# A minibinder against the strands and helix of a DUF7718 domain

How do you hold a surface that is oily and charged at once? That was the problem posed by this site on a DUF7718 domain-containing protein from a Chloroflexota bacterium. Its strands and adjoining helix set hydrophobic side chains among arginines, a lysine and a glutamate. A binder had to cover the former without stranding the latter away from water.

The target sequence: MKSSREPRRSERFVMTLTLDDEILVHLQRESGAVVKFSVQYRARIRGEWRPIVRFDTAHQHAHKDVCYPDGTQETQELELDNYGIALTHALRDVKMQWEFYRERYERWQNGT

The starting 64-residue minibinder: QEVLFSREELLRMARQLGGENARTALRLVRAARSPEEAQRWFMAFFVGGPPGLSPEVREVLRRL

Nothing here was measured: the complexes were predicted, and each effect on binding was judged by computationally scoring the modelled interface. At every step a script made substitutions in the incumbent, the best design so far. They always came in groups, so no outcome could be pinned on one alone. Residues belong to the binder unless I assign them to the target.

## The strand face and the third helix

We began with Asn21 to Thr and Phe46 to Leu, which were predicted to boost binding greatly. In helix 2, threonine kept asparagine's hydrogen bond to target Glu11 and added packing against it. In helix 3, leucine still lay against target Phe13 and Leu27 but gave up target Leu87, while the backbone hydrogen bond to target Arg29 passed to Phe45. Perhaps leucine fitted this hydrophobic patch more easily than a rigid ring. This became the incumbent.

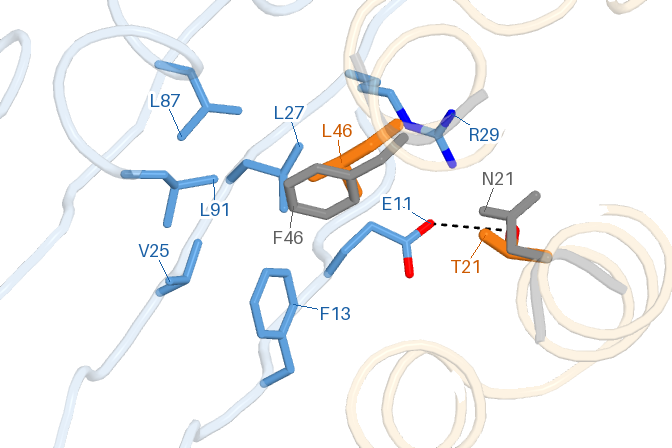
Phe46 to Leu and Asn21 to Thr near target Glu11, Phe13 and Leu27, with old side chains gray, new ones orange and target residues blue. Each close-up shows one of several predicted models, with close polar atoms joined by dashes; the discussion ignores those that don't recur across predictions.

Next came Phe45 to Leu and Val47 to Phe, and predicted affinity hardly moved. Position 47 traded its contact with target Gly84 for target Leu27, Leu87 and Leu91. However, Leu46 lost its packing, Met43 left target Thr88, and position 45 lost its bond to target Arg29. The new ring may simply have displaced its neighbours. The incumbent stayed.

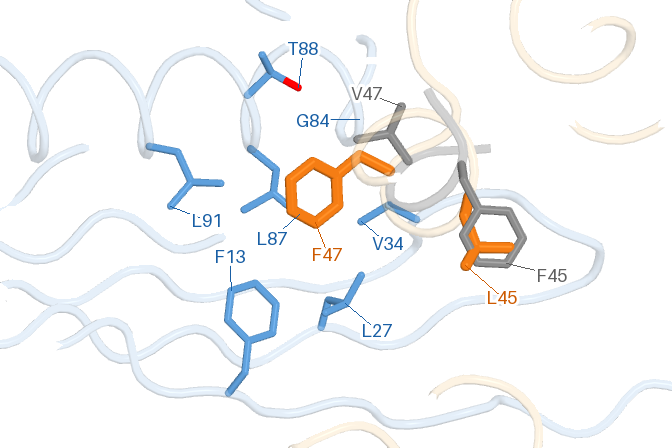
Val47 to Phe and Phe45 to Leu, with target Leu27, Gly84, Leu87 and Leu91.

Thr21 to Phe with Leu46 to Phe came out far behind in the prediction. Phe21 rested on target Arg9 and Glu11, but its side chain could not hydrogen-bond. Phe46 made a backbone bond to target Arg29 without leucine's packing, and the backbone bond between Gly49 and target Gly32 disappeared. Added bulk seemed a poor exchange for those contacts.

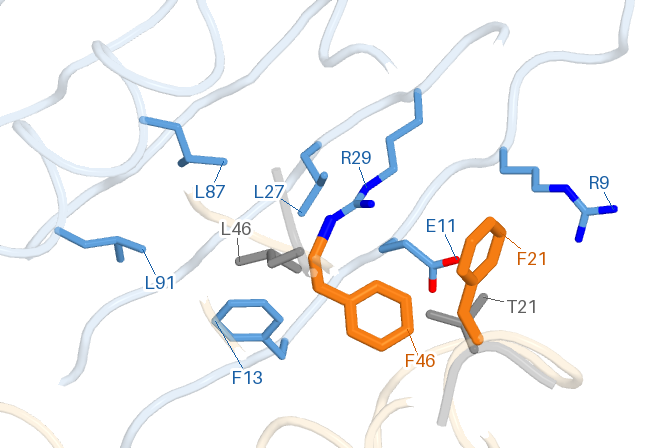
Leu46 to Phe and Thr21 to Phe, with target Arg9, Glu11, Phe13 and Leu27.

Leu17 to Ile, Leu46 to Tyr and Val47 to Ser were computed to be strongly unfavorable. No reliable binding pose emerged, so I can only describe what was disturbed. Leu17, in the loop after helix 1, had covered target Glu11 and Phe13, while the other two had made nonpolar contacts that hydroxyl groups might suit poorly.

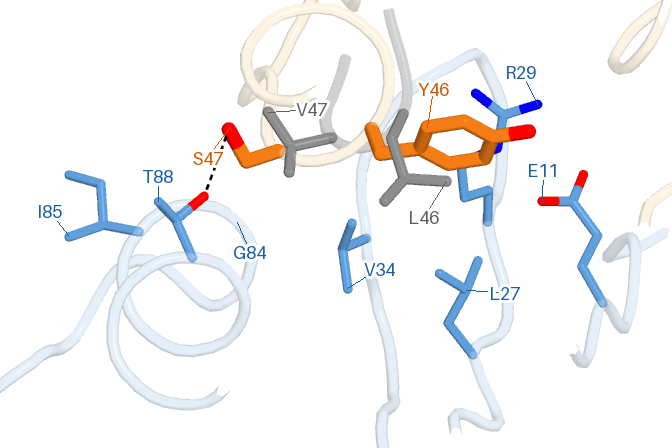
Leu46 to Tyr and Val47 to Ser, with target Leu27, Arg29, Val34 and Gly84.

With Glu9 to Arg and Thr21 to Val, predicted affinity fell steeply, and again the binder could not be placed with confidence. Glu9, in helix 1, had formed a salt bridge with target Lys95, which arginine would be expected to repel. Valine kept threonine's shape but lacked the hydroxyl for bonding to target Glu11.

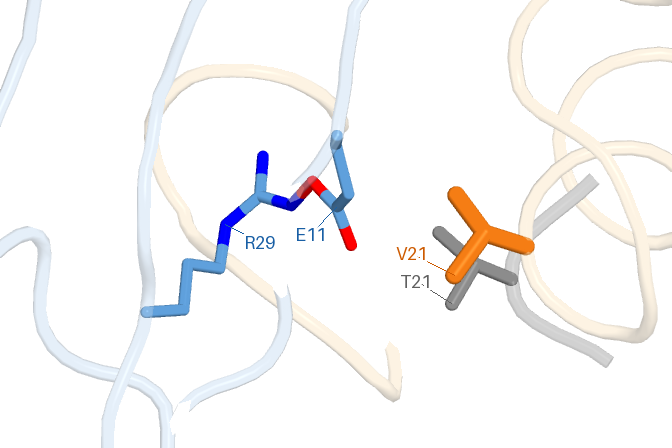
Thr21 to Val, with target Glu11 and Arg29.

## The N-terminal loop and the first helix

Glu2 to Lys and Phe5 to Asn were predicted to diminish binding sharply. Reversing the charge at position 2 removed a salt bridge with target Arg92. Asn5 hydrogen-bonded to target Lys95 but no longer packed against it or target Met15. Although Val3 gained a contact, Leu4 lost its hold on the target helix. This loop apparently needed nonpolar cover and compatible charge more than another hydrogen bond.

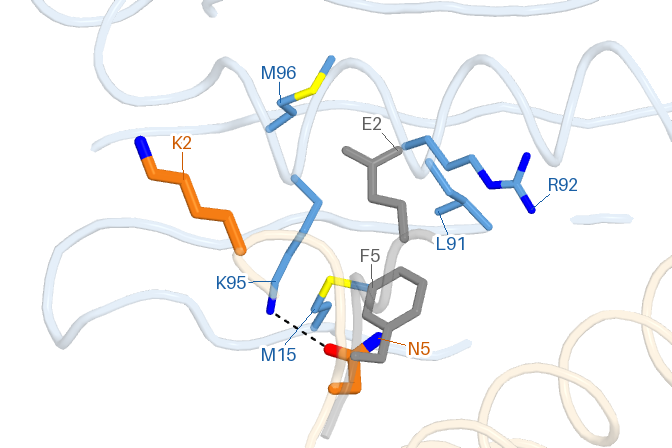
Phe5 to Asn and Glu2 to Lys, with target Met15, Arg92, Lys95 and Met96.

The pairing of Phe5 to Leu and Leu46 to Val also finished far behind in the prediction, leaving no trustworthy pose. Both positions stayed hydrophobic, but both shrank. Leucine may not have spanned target Met15 and Lys95, and valine, shorter and less comfortable in a helix, may not have reached target Phe13 and Leu27.

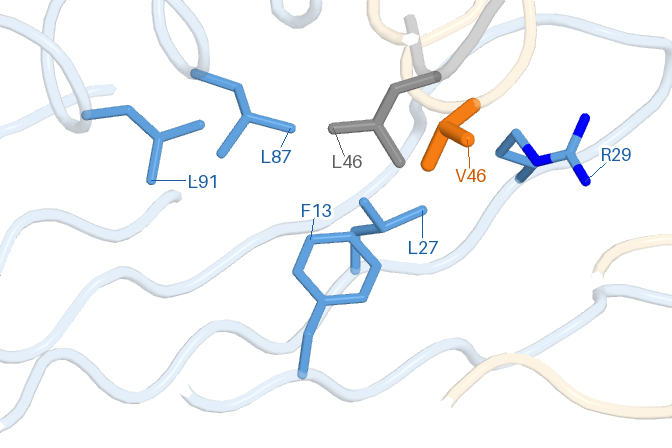
Leu46 to Val, with target Phe13, Leu27 and Leu87.

For Gln16 to Tyr and Phe45 to Trp, the computed effect was very unfavorable. In helix 1, Gln16 had packed against target Phe13 and Val14 and hydrogen-bonded to the latter's backbone. Tyrosine kept only the packing, and Trp45 merely preserved the backbone bond to target Arg29. Leu17 slipped off target Phe13 and Gly49 lost its bond, suggesting that the larger rings unsettled the fit.

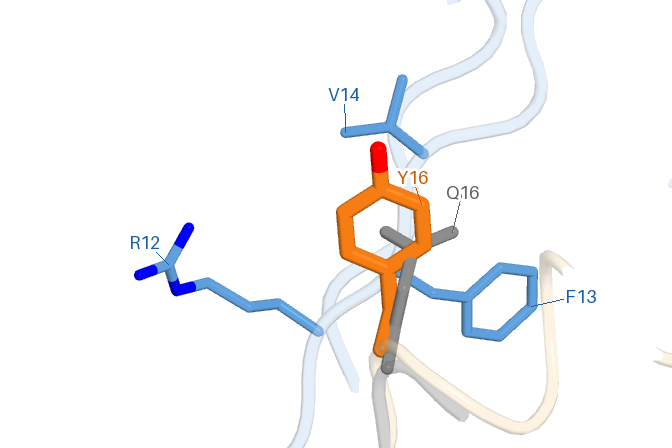
Gln16 to Tyr, with target Arg12, Phe13 and Val14.

Predicted affinity dropped a long way with Leu4 to Met and Leu17 to Val. Methionine retained target Arg92 and the backbone bond to target Lys95, but lost target Met96. Val17 kept leucine's partners, yet Thr21 parted from target Glu11 and the Gly49 bond broke. A shorter side chain at 17 may have shifted the neighbouring helix.

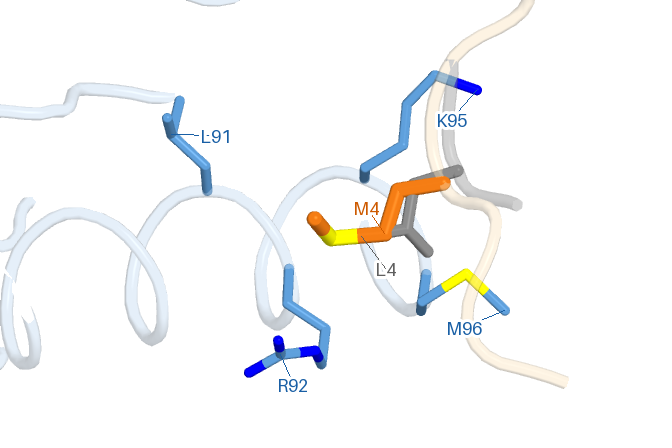
Leu4 to Met, with target Arg92, Lys95 and Met96.

Met13 to Arg and Leu46 to Asn were computed to be highly unfavorable, and no dependable pose was found. Met13, in helix 1, had lain across target Phe13 and Met15, and Leu46 had met that same phenylalanine. Putting a charge and an amide against this oily patch would probably cost hydration with little in return.

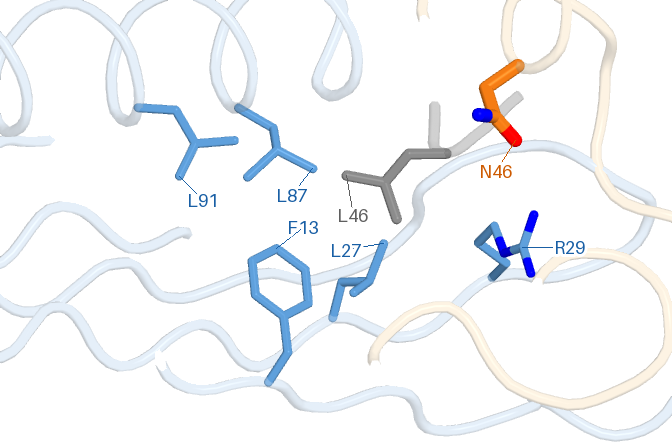
Leu46 to Asn, laid onto the incumbent's pose, with target Phe13, Leu27 and Leu87.

Gln16 to Glu with Thr21 to Asn was predicted to diminish binding severely. Glutamate kept glutamine's contacts, and Asn21 still hydrogen-bonded to target Glu11, though its packing there and the Gly49 bond were lost. Those changes hardly explained so large a fall. One possibility was the cost of partly burying a charge beside target Phe13 and Val14.

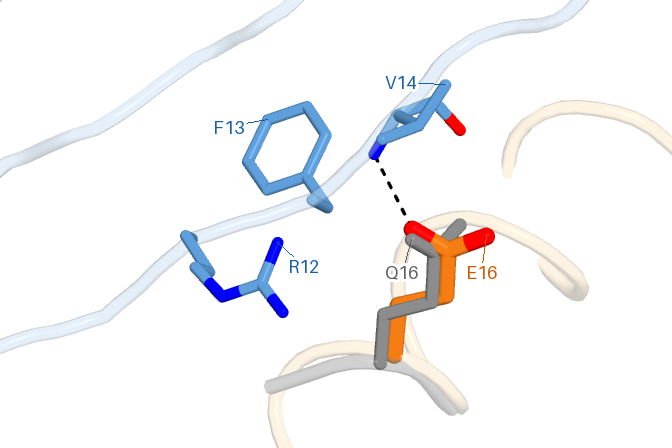
Gln16 to Glu, with target Arg12, Phe13 and Val14.

## The target helix and the flanking loops

Leu4 to Ile and Gln39 to Glu came out ahead in the prediction. Isoleucine preserved leucine's contacts and added packing against target Lys95. In helix 3, Gln39 had made no lasting contact, whereas glutamate formed a salt bridge with target Arg92. Glu2 also gained a backbone bond to that arginine, and Val47 reached target Val34. Charge pairing plausibly contributed, and this became the incumbent.

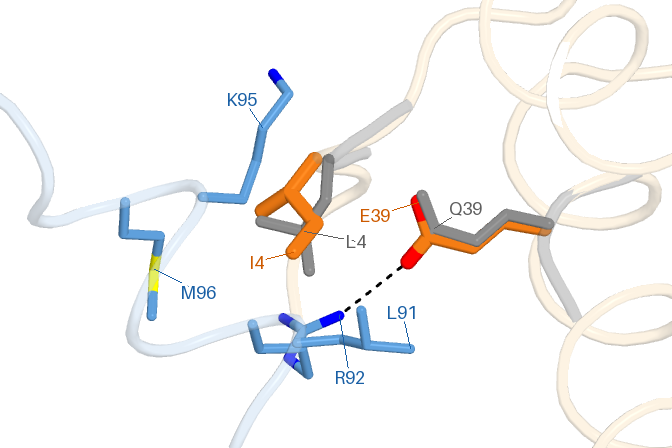
Leu4 to Ile and Gln39 to Glu, with target Arg92, Lys95 and Met96.

Gln1 to Glu, Ile4 to Val and Leu46 to Phe lowered predicted affinity drastically. Position 1 still only grazed target Arg92, and Val4 kept its packing but lost the backbone bond to target Lys95. Phe46 extended its contacts to target Leu87 and Leu91, and Val47 gained a backbone bond to target Arg29. Meanwhile Leu17, Gly18 and Thr21 all let go of target Glu11. Fuller packing in one place may have pried open another.

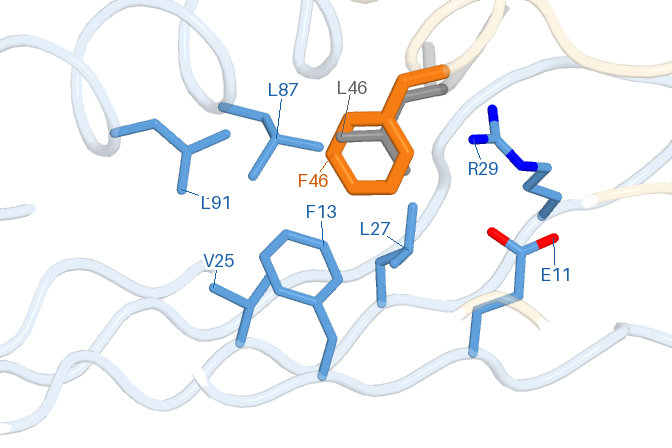
Leu46 to Phe, with target Glu11, Phe13, Leu27, Leu87 and Leu91.

Together, Gly18 to Asn, Glu39 to His and Gly49 to Gln were computed to be unfavorable. Asn18 kept the loop's backbone bond to target Glu11, packed against it and bonded to the backbone of target Ser10. But histidine lost the salt bridge to target Arg92, and Gln49 lost the backbone bond to target Gly32, perhaps because that loop needed glycine's flexibility. Nearby, Pro50 gained target Ala33 while Pro51 left target Ser31. The losses evidently outweighed the gains.

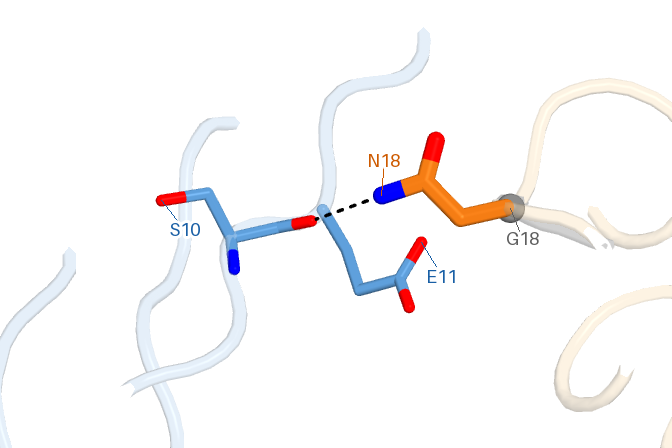
Gly18 to Asn, with target Ser10 and Glu11.

Predicted affinity rose with Ile4 to Leu, Thr21 to Asn and Pro51 to Glu. Leucine matched isoleucine's contacts, and asparagine kept the hydrogen bond to target Glu11 without the packing. Glu51 gave up proline's contact with target Ser31 and only brushed the surface near target Arg9. Val47 gained a backbone bond to target Arg29 as Phase45's was lost, and some helix 3 packing disappeared. The contacts did not explain the gain, although an acid near an arginine might have helped. This became the incumbent.

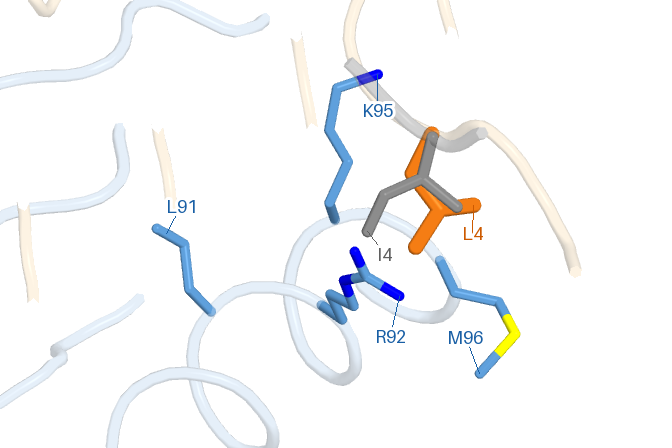
Ile4 to Leu, with target Leu91, Arg92, Lys95 and Met96.

Glu39 to Asp with Leu46 to Met fell behind in the prediction. Methionine reproduced leucine's contacts, but aspartate lost the salt bridge to target Arg92. Elsewhere, Met43 regained target Thr88 and Phe5 lost target Leu91. Aspartate has the same charge as glutamate but is one carbon shorter, so reach probably mattered.

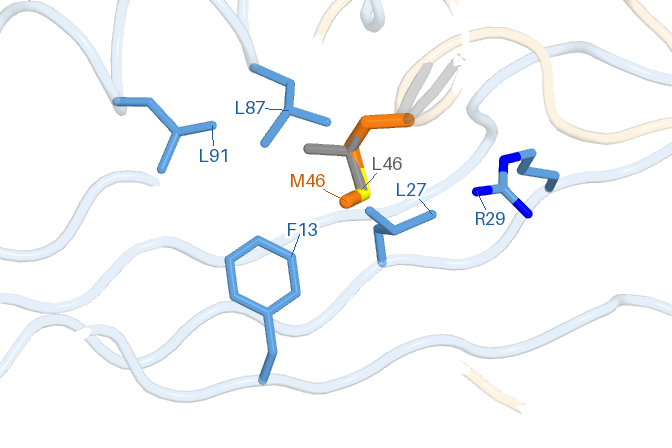
Leu46 to Met, with target Phe13, Leu27 and Arg29.

Gln16 to Leu and Gly48 to Thr left predicted binding essentially unchanged. Leucine kept target Phe13 but lost both packing and hydrogen bonding to target Val14, while position 48 stayed at the fringe. Glu51 formed a salt bridge with target Arg9 and Met43 met target Thr88, perhaps offsetting those losses and the departures of Gly18 from target Glu11 and Leu46 from target Phe13. The incumbent stayed.

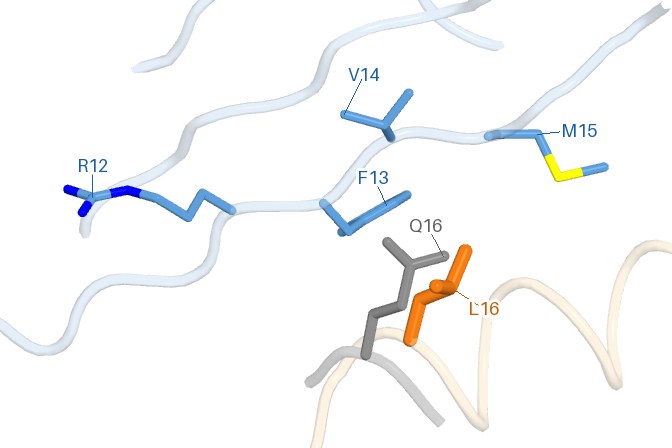
Gln16 to Leu, with target Phe13, Val14 and Met15.

## The interface as a whole

The best design came from the step combining Ile4 to Leu, Thr21 to Asn and Pro51 to Glu: QEVLFSREELLRMARQLGGENARTALRLVRAARSPEEAERWFMAFLVGGPEGLSPEVREVLRRL

It came out far ahead of the start in the prediction, with a confidently modelled interface. Positions 4 and 21 had returned to their original residues, leaving Gln39 to Glu, Phe46 to Leu and Pro51 to Glu.

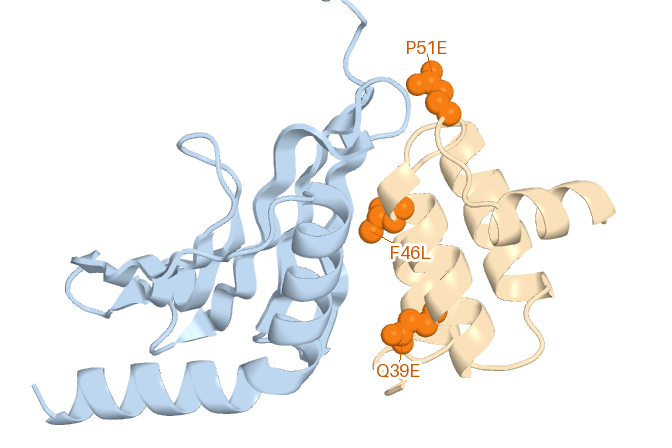
The final complex, target pale blue and binder pale orange, with side chains that differ from the start as orange spheres.

So what did this target want? On its strands, the predictions favored hydrophobic cover around target Phe13, supplied by Met13, Leu17 and Leu46. Position 16 tolerated glutamine or leucine, and target Glu11 was best met by the Gly18 backbone and a small hydrogen-bonding side chain at 21, asparagine or threonine. The backbone of positions 46 and 47 held target Arg29.

Along the target helix, the predictions favored leucine or isoleucine at 4, phenylalanine at 5 and nonpolar packing from Met43 and Val47. They also favored glutamates at 9 and 39, paired with target Lys95 and Arg92, while the role of Glu51 remained uncertain.

With the caution that substitutions never came singly, the predictions argued against positive charge facing those basic residues, a shorter acid at 39, polar groups on the hydrophobic patch, and aromatic or undersized side chains at 46. They favored side chains that filled their own place while leaving the neighbouring contacts intact.